The site on this bacterial flavin reductase-like domain-containing protein posed a problem of mixed chemistry. Aliphatic and aromatic side chains on its strands and loops lay among lysines, aspartates and amides, so a binder had to cover nonpolar surface without leaving polar groups buried and unpaired.

The target sequence was: MKSFLPSMFYYGFPVVLLTTTDKDGNADVTPISCTFTLGTNAVIALVKLNKAYHNVMEVPEVVFNLPSAEMWEKVEAIAPYTAQNPVPPQKQGKYTYTDDKFAIAGFTKLPSDKVRAPRIAECPIQAEAKVKQVNDRDNFALIELEFVQVHAQDHLVIEENKINPLEWHPLIYNFKHYYSLGEHKGLNFTIK

The starting nanobody (VHH) was: QVQLQESGGGLVQPGGSLRLSCIASGRTFDIDSMGWFRQVPGKERTFVSGISWDGDSQYYVNSVKGRFTISRDRAKNTVYLQMNSLKPEDTAVYYCAAQIDWFIYLYWGQGTQVTVSS

This is the structural model for those sequences.
Amino acid sequence: MKSFLPSMFYYGFPVVLLTTTDKDGNADVTPISCTFTLGTNAVIALVKLNKAYHNVMEVPEVVFNLPSAEMWEKVEAIAPYTAQNPVPPQKQGKYTYTDDKFAIAGFTKLPSDKVRAPRIAECPIQAEAKVKQVNDRDNFALIELEFVQVHAQDHLVIEENKINPLEWHPLIYNFKHYYSLGEHKGLNFTIK
Amino acid sequence: QVQLQESGGGLVQPGGSLRLSCIASGRTFDIDSMGWFRQVPGKERTFVSGISWDGDSQYYVNSVKGRFTISRDRAKNTVYLQMNSLKPEDTAVYYCAAQIDWFIYLYWGQGTQVTVSS
Repeated sequence: MKSFLPSMFYYGFPVVLLTTTDKDGNADVTPISCTFTLGTNAVIALVKLNKAYHNVMEVPEVVFNLPSAEMWEKVEAIAPYTAQNPVPPQKQGKYTYTDDKFAIAGFTKLPSDKVRAPRIAECPIQAEAKVKQVNDRDNFALIELEFVQVHAQDHLVIEENKINPLEWHPLIYNFKHYYSLGEHKGLNFTIK
Repeated sequence: QVQLQESGGGLVQPGGSLRLSCIASGRTFDIDSMGWFRQVPGKERTFVSGISWDGDSQYYVNSVKGRFTISRDRAKNTVYLQMNSLKPEDTAVYYCAAQIDWFIYLYWGQGTQVTVSS
């Protein structure tokens, strides 16, 4: 056993494709994994250099779009895009200029019911949320949210208001590696 | 890897101006956004200004809007912070930062001192 302080600690978090919008209606999609939920509440972390942070400060509404594990290539496709135009020689063949990450990944924007940020149709679960509180730190903010509407593909929904854990296959981000869930191990004692 | 080097700090009178520069080197084509943070001794580092790599999006904390202007030179991998109408409360160590990974990781410069006093 070694003792250390790591430079990154993404120890297996679900990927969230966070959609936001600015005051003019220009949507953005940002993959994140620094999230947790409790009941209908969530907390995310956004670095202050990120467009999503600045969008949230103008329009305090987001959508959590949850990609399935097989969508990992679409998620990775938006990472190498650059805003540089023309593309520098060092990036040619690896990076492509675009101002539309949705088109690059093949994501279809859908209007939301309760918030101004769009949903991503290809994500099997889409959760609209409103900002409750922003806690600023030096280089990032912790943002508390409340879910106000969840959408899920019909086959994922049981008992009108639950996600079927046997059918939901989230994309997992584990120290820069993409994983699916592994083998099902058992049930919580409250399930009969 | 990315290395960031700031310059242009110094001592200035209230109402004066300074221009900070930050040169990025190494794997600079992976940079998504750059910006400036500042730190007063005994306090947390706070956001000042940011700019997307294309330069189309510029962000400012409210206390510096209208006084500070962020810009960049794509050819030189350099970000500038033009600081006008400086106030004593702008006194801090200014850090350049660059975002590389979409999940969260910032590279930091060493900092440059800005002191605003008579």

Every structure and binding outcome described here came from prediction, and none from measurement. Residues were numbered sequentially along each chain, without an antibody numbering scheme. A script chose the mutations and applied them to the incumbent, the best design up to that point.

The first variant combined W53Q, S57A and Y59R in CDR2. Binder Trp53 and Ser57 had grazed target Thr82 and Lys51, respectively, while Tyr59 had rested against target Lys51 and His54. Predicted affinity fell sharply, and the starting design was kept. No reliable binding pose emerged, possibly because arginine replaced a packing ring with a positive charge beside a lysine.

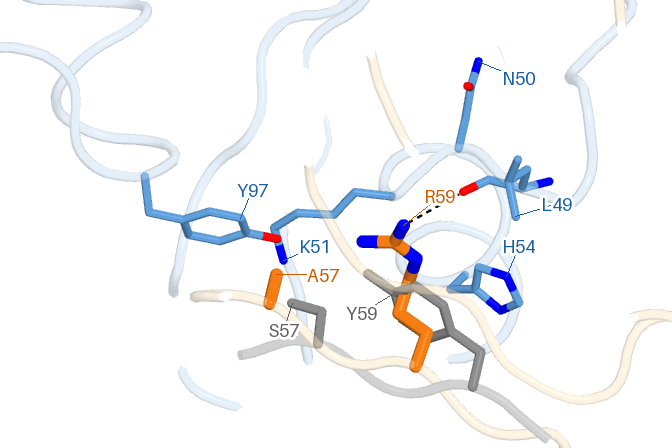
Y59R and S57A are shown near target Lys51 and His54, with old side chains gray, new ones orange and target residues blue. Dashes in these pictures mark polar contacts in a single prediction; the discussion ignores those that don't recur across predictions.

F29S, W102M and F103Q replaced three aromatics. In CDR1, Phe29 had contacted target Gln90, Lys91 and Tyr95. In CDR3, Trp102 had covered target Pro31, Ile32, Val75, Ala79 and Tyr178, and Phe103 had met target Tyr10, Ser33 and Tyr173. This variant was predicted to bind far worse and was dropped. It could not be placed with confidence, plausibly because so much ring packing was lost at once.

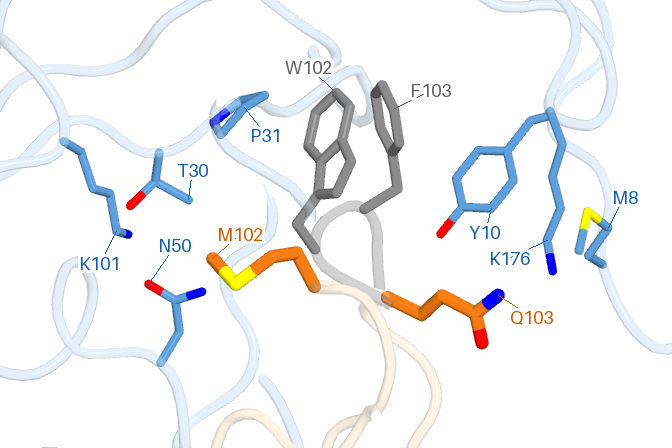
W102M and F103Q are overlaid on the incumbent's pose near target Tyr10, Thr30 and Pro31.

W102F, I104S and Y105L all lay in CDR3. Trp102 had occupied the patch around target Pro31, and Tyr105 had brushed target Ser7. Ile104 had packed against target Cys34, Ala45 and Val47, with its backbone hydrogen-bonded to target Tyr10. Computed binding went up, and this variant became the incumbent. Phe102 sat against target Thr30, Pro31, Ala79 and Pro80, while Ser104 and Leu105 made only light contact. Binder Phe103 gained packing with target Pro31, and Leu106 with target Val47, suggesting that smaller side chains let the loop settle differently.

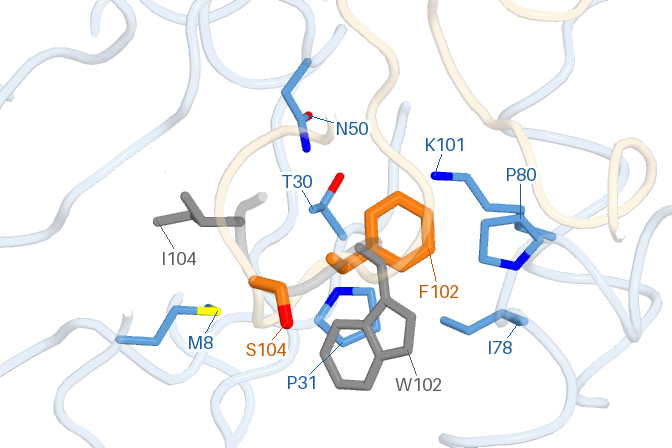
W102F and I104S are shown with target Met8, Thr30, Pro31 and Pro80.

Q99Y, I100M and F103K followed. Gln99 had lain against target Val47, Ile100 had skimmed target Pro80, and Phe103 had nestled among target Tyr10, Val15, Pro31, Ile32, Ser33 and Tyr173. The set was expected to reduce affinity greatly and was rejected. No dependable pose was found; burying a lysine in largely nonpolar surroundings may have contributed.

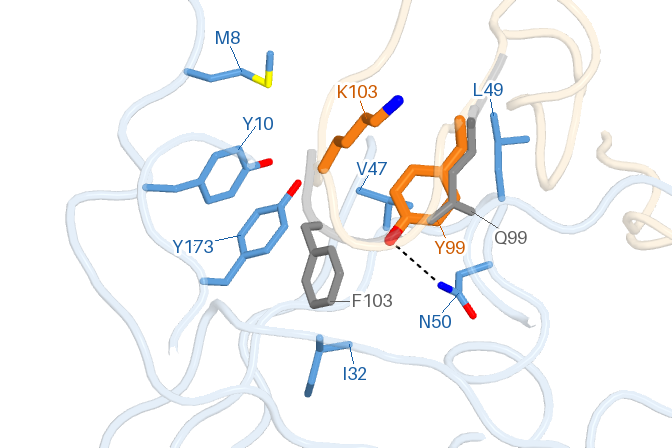
F103K and Q99Y appear with target Tyr10, Ile32, Val47 and Tyr173.

Another variant carried F29S, I100D and L106D. Phe29 and Ile100 had made glancing contacts around target Pro80, whereas Leu106 had packed against target Val47 and Leu49. Computed binding went down steeply, leaving the incumbent in place. The pose was uncertain, but aspartate at binder position 106 was probably a poor partner for two aliphatic side chains.

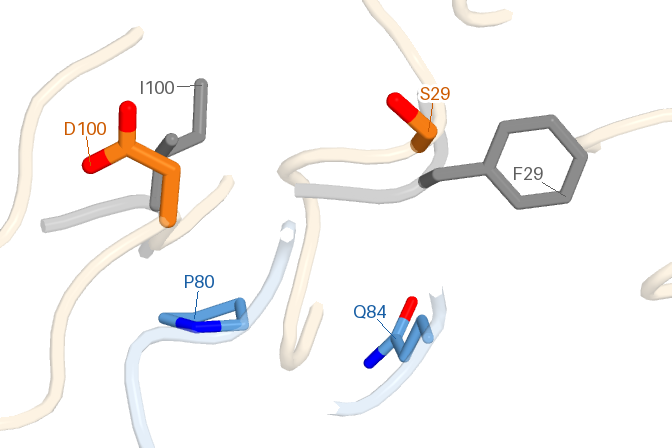
F29S and I100D are superimposed on the incumbent's pose beside target Pro80 and Gln84.

S33F, G35N and G50I converged on target Leu49. Binder Ser33 had packed against it and hydrogen-bonded to its backbone, and both glycines had touched it lightly. The variant was predicted to bind much worse and was discarded. It had no convincing pose, perhaps because the hydrogen-bonding hydroxyl was gone and the added bulk crowded the leucine.

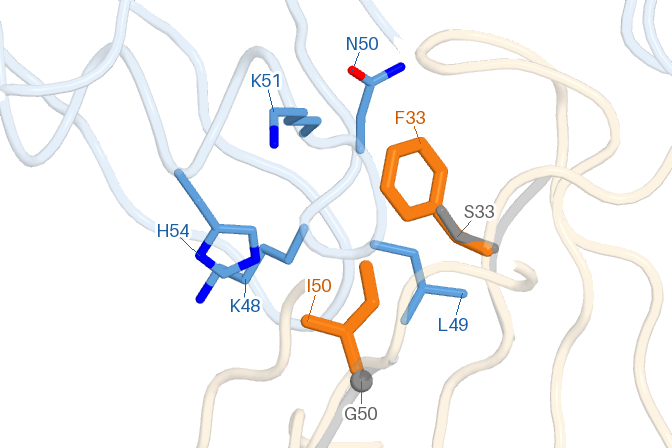
S33F and G50I are laid onto the incumbent's pose around target Lys48, Leu49 and Asn50.

G50A, D54E and Y59K altered CDR2, where Gly50 had grazed target Leu49, Asp54 had lacked a steady partner and Tyr59 had leaned on target His54. Predicted affinity fell far below that of the incumbent, which was retained. Without a trustworthy pose, lost ring packing and crowding of the leucine both remained possible causes.

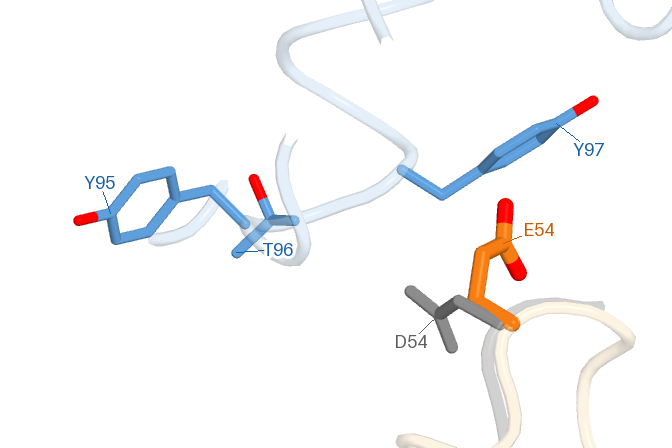
D54E is overlaid on the incumbent's pose near target Tyr95, Thr96 and Tyr97.

F29Y, D54G and F103R were tried together. Phe29 had brushed target Pro80, Tyr81 and Gln84, Asp54 had made no lasting contact, and Phe103 had filled the pocket by target Tyr10 and Tyr173. Predicted affinity rose, and all three mutations were carried forward. Arg103 kept the backbone hydrogen bond to target Tyr10, packed against Tyr10, Ile32 and Tyr173, and added a hydrogen bond to target Tyr178. Tyr29 and Gly54 touched the target only lightly. Arginine's flat, hydrogen-bonding head may have suited this tyrosine-lined pocket in a way that lysine's did not, although its effect was not isolated.

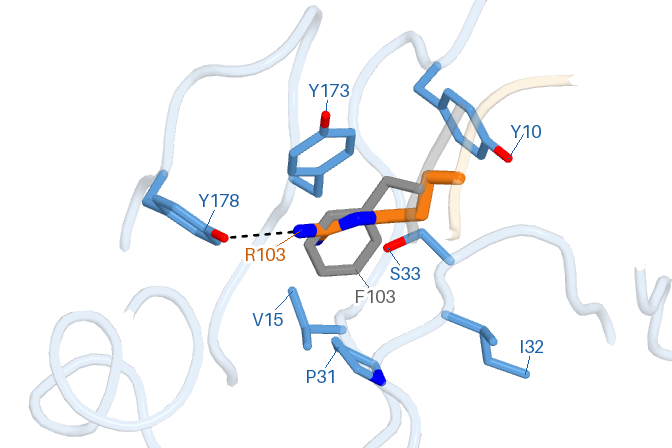
F103R is shown among target Tyr10, Ile32, Tyr173 and Tyr178.

Y29S, G55E and Y59T came next. Tyr29 had skimmed target Gln84, Gly55 had just reached target Asp99, and Tyr59 had spanned target Lys51 and His54. These mutations were expected to reduce affinity substantially and were not kept. Glu55 pressed against target Asp99 and lay near target Asp28, suggesting charge repulsion. Thr59 retained only the histidine contact, and binder Phe102 and Arg103 also lost interactions.

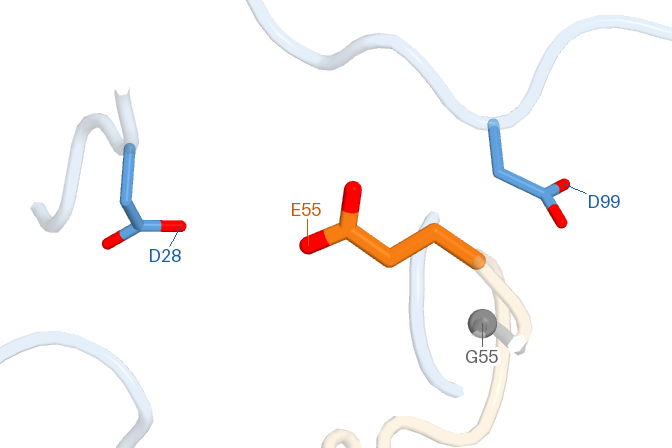
G55E is drawn with target Asp28 and Asp99.

In the variant with S33T, G35N and L105F, the original Ser33 had hydrogen-bonded to the backbone of target Leu49, Gly35 had grazed that residue, and Leu105 had rested on target Phe140. Computed binding went down by a wide margin, so the incumbent stood. No pose was well defined, though the greater size of each replacement made crowding plausible.

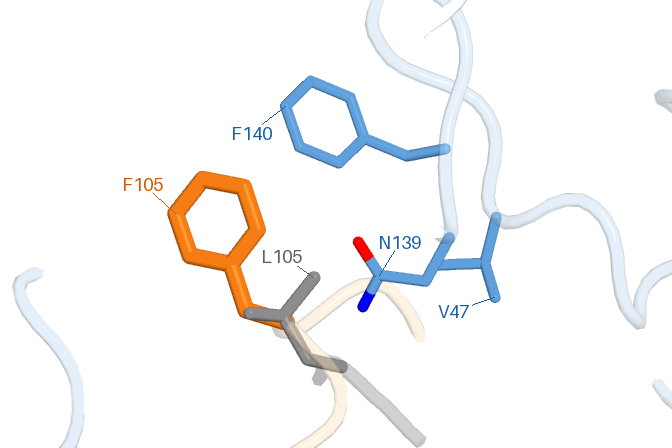
L105F appears beside target Val47, Asn139 and Phe140.

S57I, F102Y and L106E were then combined. Ser57 had lightly touched target Lys51, Phe102 had covered target Thr30, Pro31 and Ala79, and Leu106 had met target Val47, Leu49 and Asn139. The result was predicted to bind worse and was set aside. Ile57 packed against target Lys51 and Asp99, and Glu106 hydrogen-bonded to target Asn139. However, Tyr102 lost target Ala79, Glu106 lost target Val47 and Leu105 lost target Phe140. The added polarity apparently cost more than the new contacts returned.

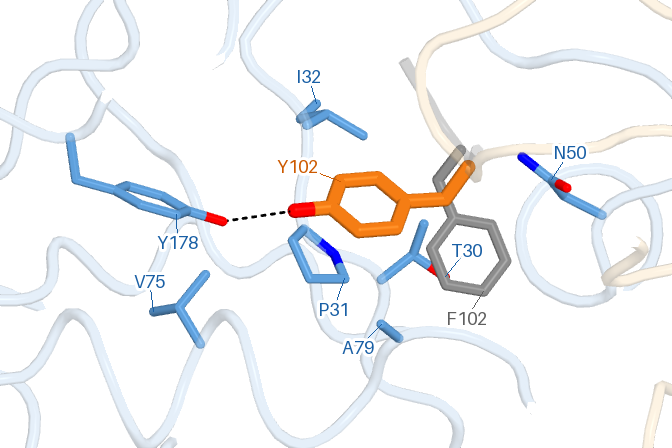
F102Y is shown with target Thr30, Pro31 and Ala79.

D32L, D56G and Q99W changed one residue in each CDR. Asp32 had no steady contact, Asp56 had brushed target Asp99, and Gln99 had lain against target Val47 and Leu49. The combination was expected to enhance affinity greatly and became the incumbent. Trp99 covered target Val47, Leu49 and Asn50, Leu32 grazed target Ala79 and Pro80, and Gly56 had no stable partner. Binder Arg103 switched its hydrogen bond from target Tyr178 to target Ser33 and ceased packing against Ile32. Both the broad indole and the removal of a carboxylate near target Asp99 could have helped.

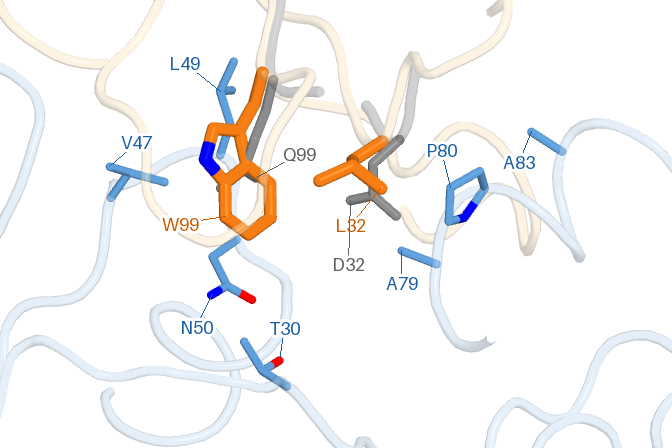
Q99W and D32L are drawn with target Val47, Leu49, Asn50, Ala79 and Pro80.

Y29T, Y59T and W99L replaced the rings that had, respectively, skimmed target Gln84, spanned target Lys51 and His54, and covered the target's Leu49 patch. Predicted affinity fell steeply, and the variant was abandoned. Leu99 reached the same residues as tryptophan, presumably over less area. Thr59 again lost target Lys51, while framework Phe37 and Phe47 lost target Asn139 and Lys48, respectively.

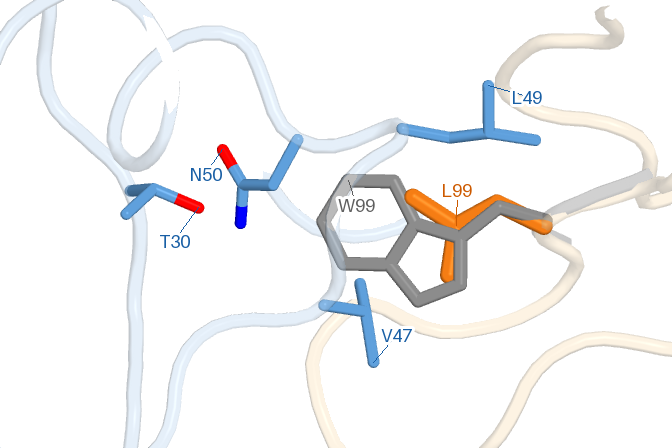
W99L appears with target Thr30, Val47, Leu49 and Asn50.

S57H, W99F and S104I changed the same tryptophan and two serines that had lightly touched target Lys51 and Val47, respectively. Computed binding went down, and the incumbent was kept. Phe99 retained the tryptophan's partners and Ile104 packed against target Met8, but Leu105 lost target Phe140, and Arg103 exchanged target Ser33 for Tyr178. A smaller ring or a shifted loop could have been responsible.

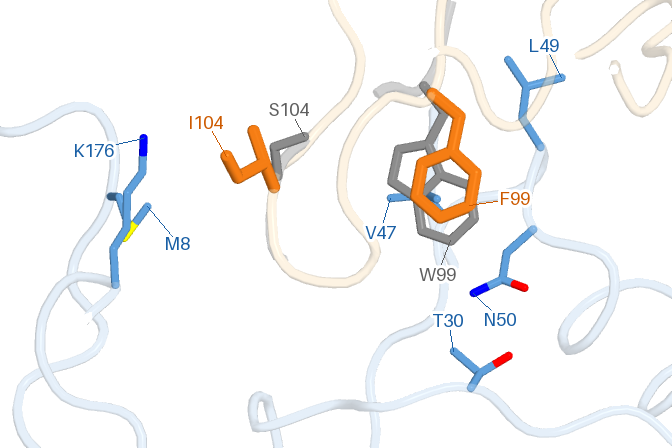
W99F and S104I are shown near target Met8, Val47, Leu49 and Asn50.

I31V, W53Y and Y59F were chemically conservative. Ile31 and Trp53 had grazed target Ala83, and Tyr59 had packed against target Lys51 and His54. The variant was predicted to bind far worse and was rejected. It gave no reliable pose, and the earlier contacts did not explain so large a loss.

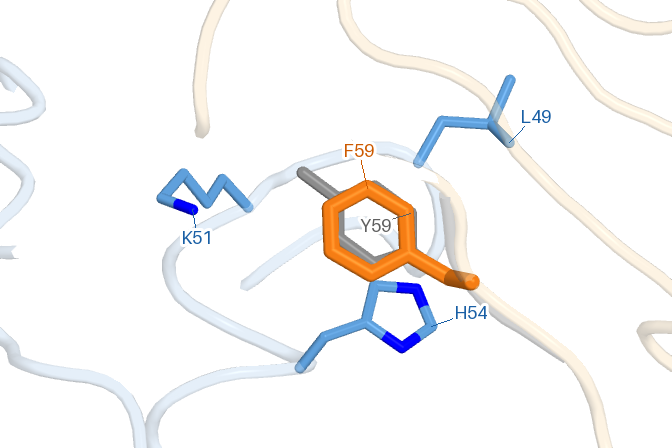
Y59F is superimposed on the incumbent's pose beside target Leu49, Lys51 and His54.

The best design overall carried F29Y, D32L, D54G, D56G, Q99W, W102F, F103R, I104S and Y105L. It had a confidently modelled interface and was predicted to bind far better than the starting nanobody.

Its sequence was: QVQLQESGGGLVQPGGSLRLSCIASGRTYDILSMGWFRQVPGKERTFVSGISWGGGSQYYVNSVKGRFTISRDRAKNTVYLQMNSLKPEDTAVYYCAAWIDFRSLLYWGQGTQVTVSS

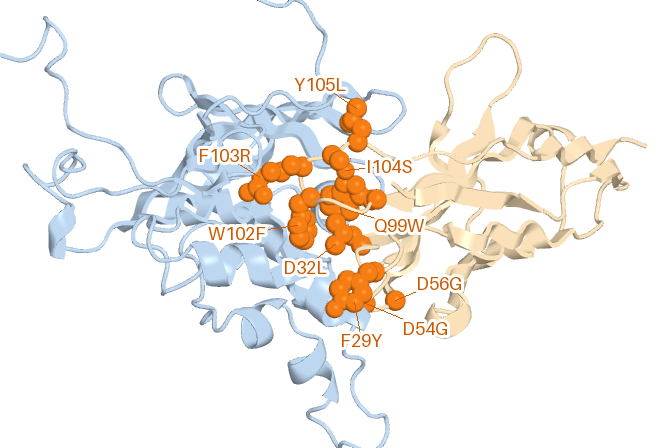
The whole final complex is shown with the target pale blue, the binder pale orange and the side chains that differ from the start as orange spheres.

Because mutations always came in groups, preferences at single positions remained inferences. Around target Val47 and Leu49, the predictions favored broad nonpolar cover from binder Trp99 and Leu106, with binder Ser33 hydrogen-bonding to the target backbone and Gly35 and Gly50 leaving room. Elsewhere in CDR3, they favored Phe102 against target Pro31 and Ala79, Arg103 by target Tyr10 and Tyr173, a small Ser104, and Leu105 against target Phe140. Framework Phe37, Phe47 and Trp108 completed the interface, along with Tyr59 on target Lys51 and His54; every variant that replaced this tyrosine had far lower predicted affinity. The changes to avoid, on these predictions, were extra bulk at binder positions 33, 35 and 50, an acidic residue at 106, and negative charge in CDR2 facing target Asp28 and Asp99.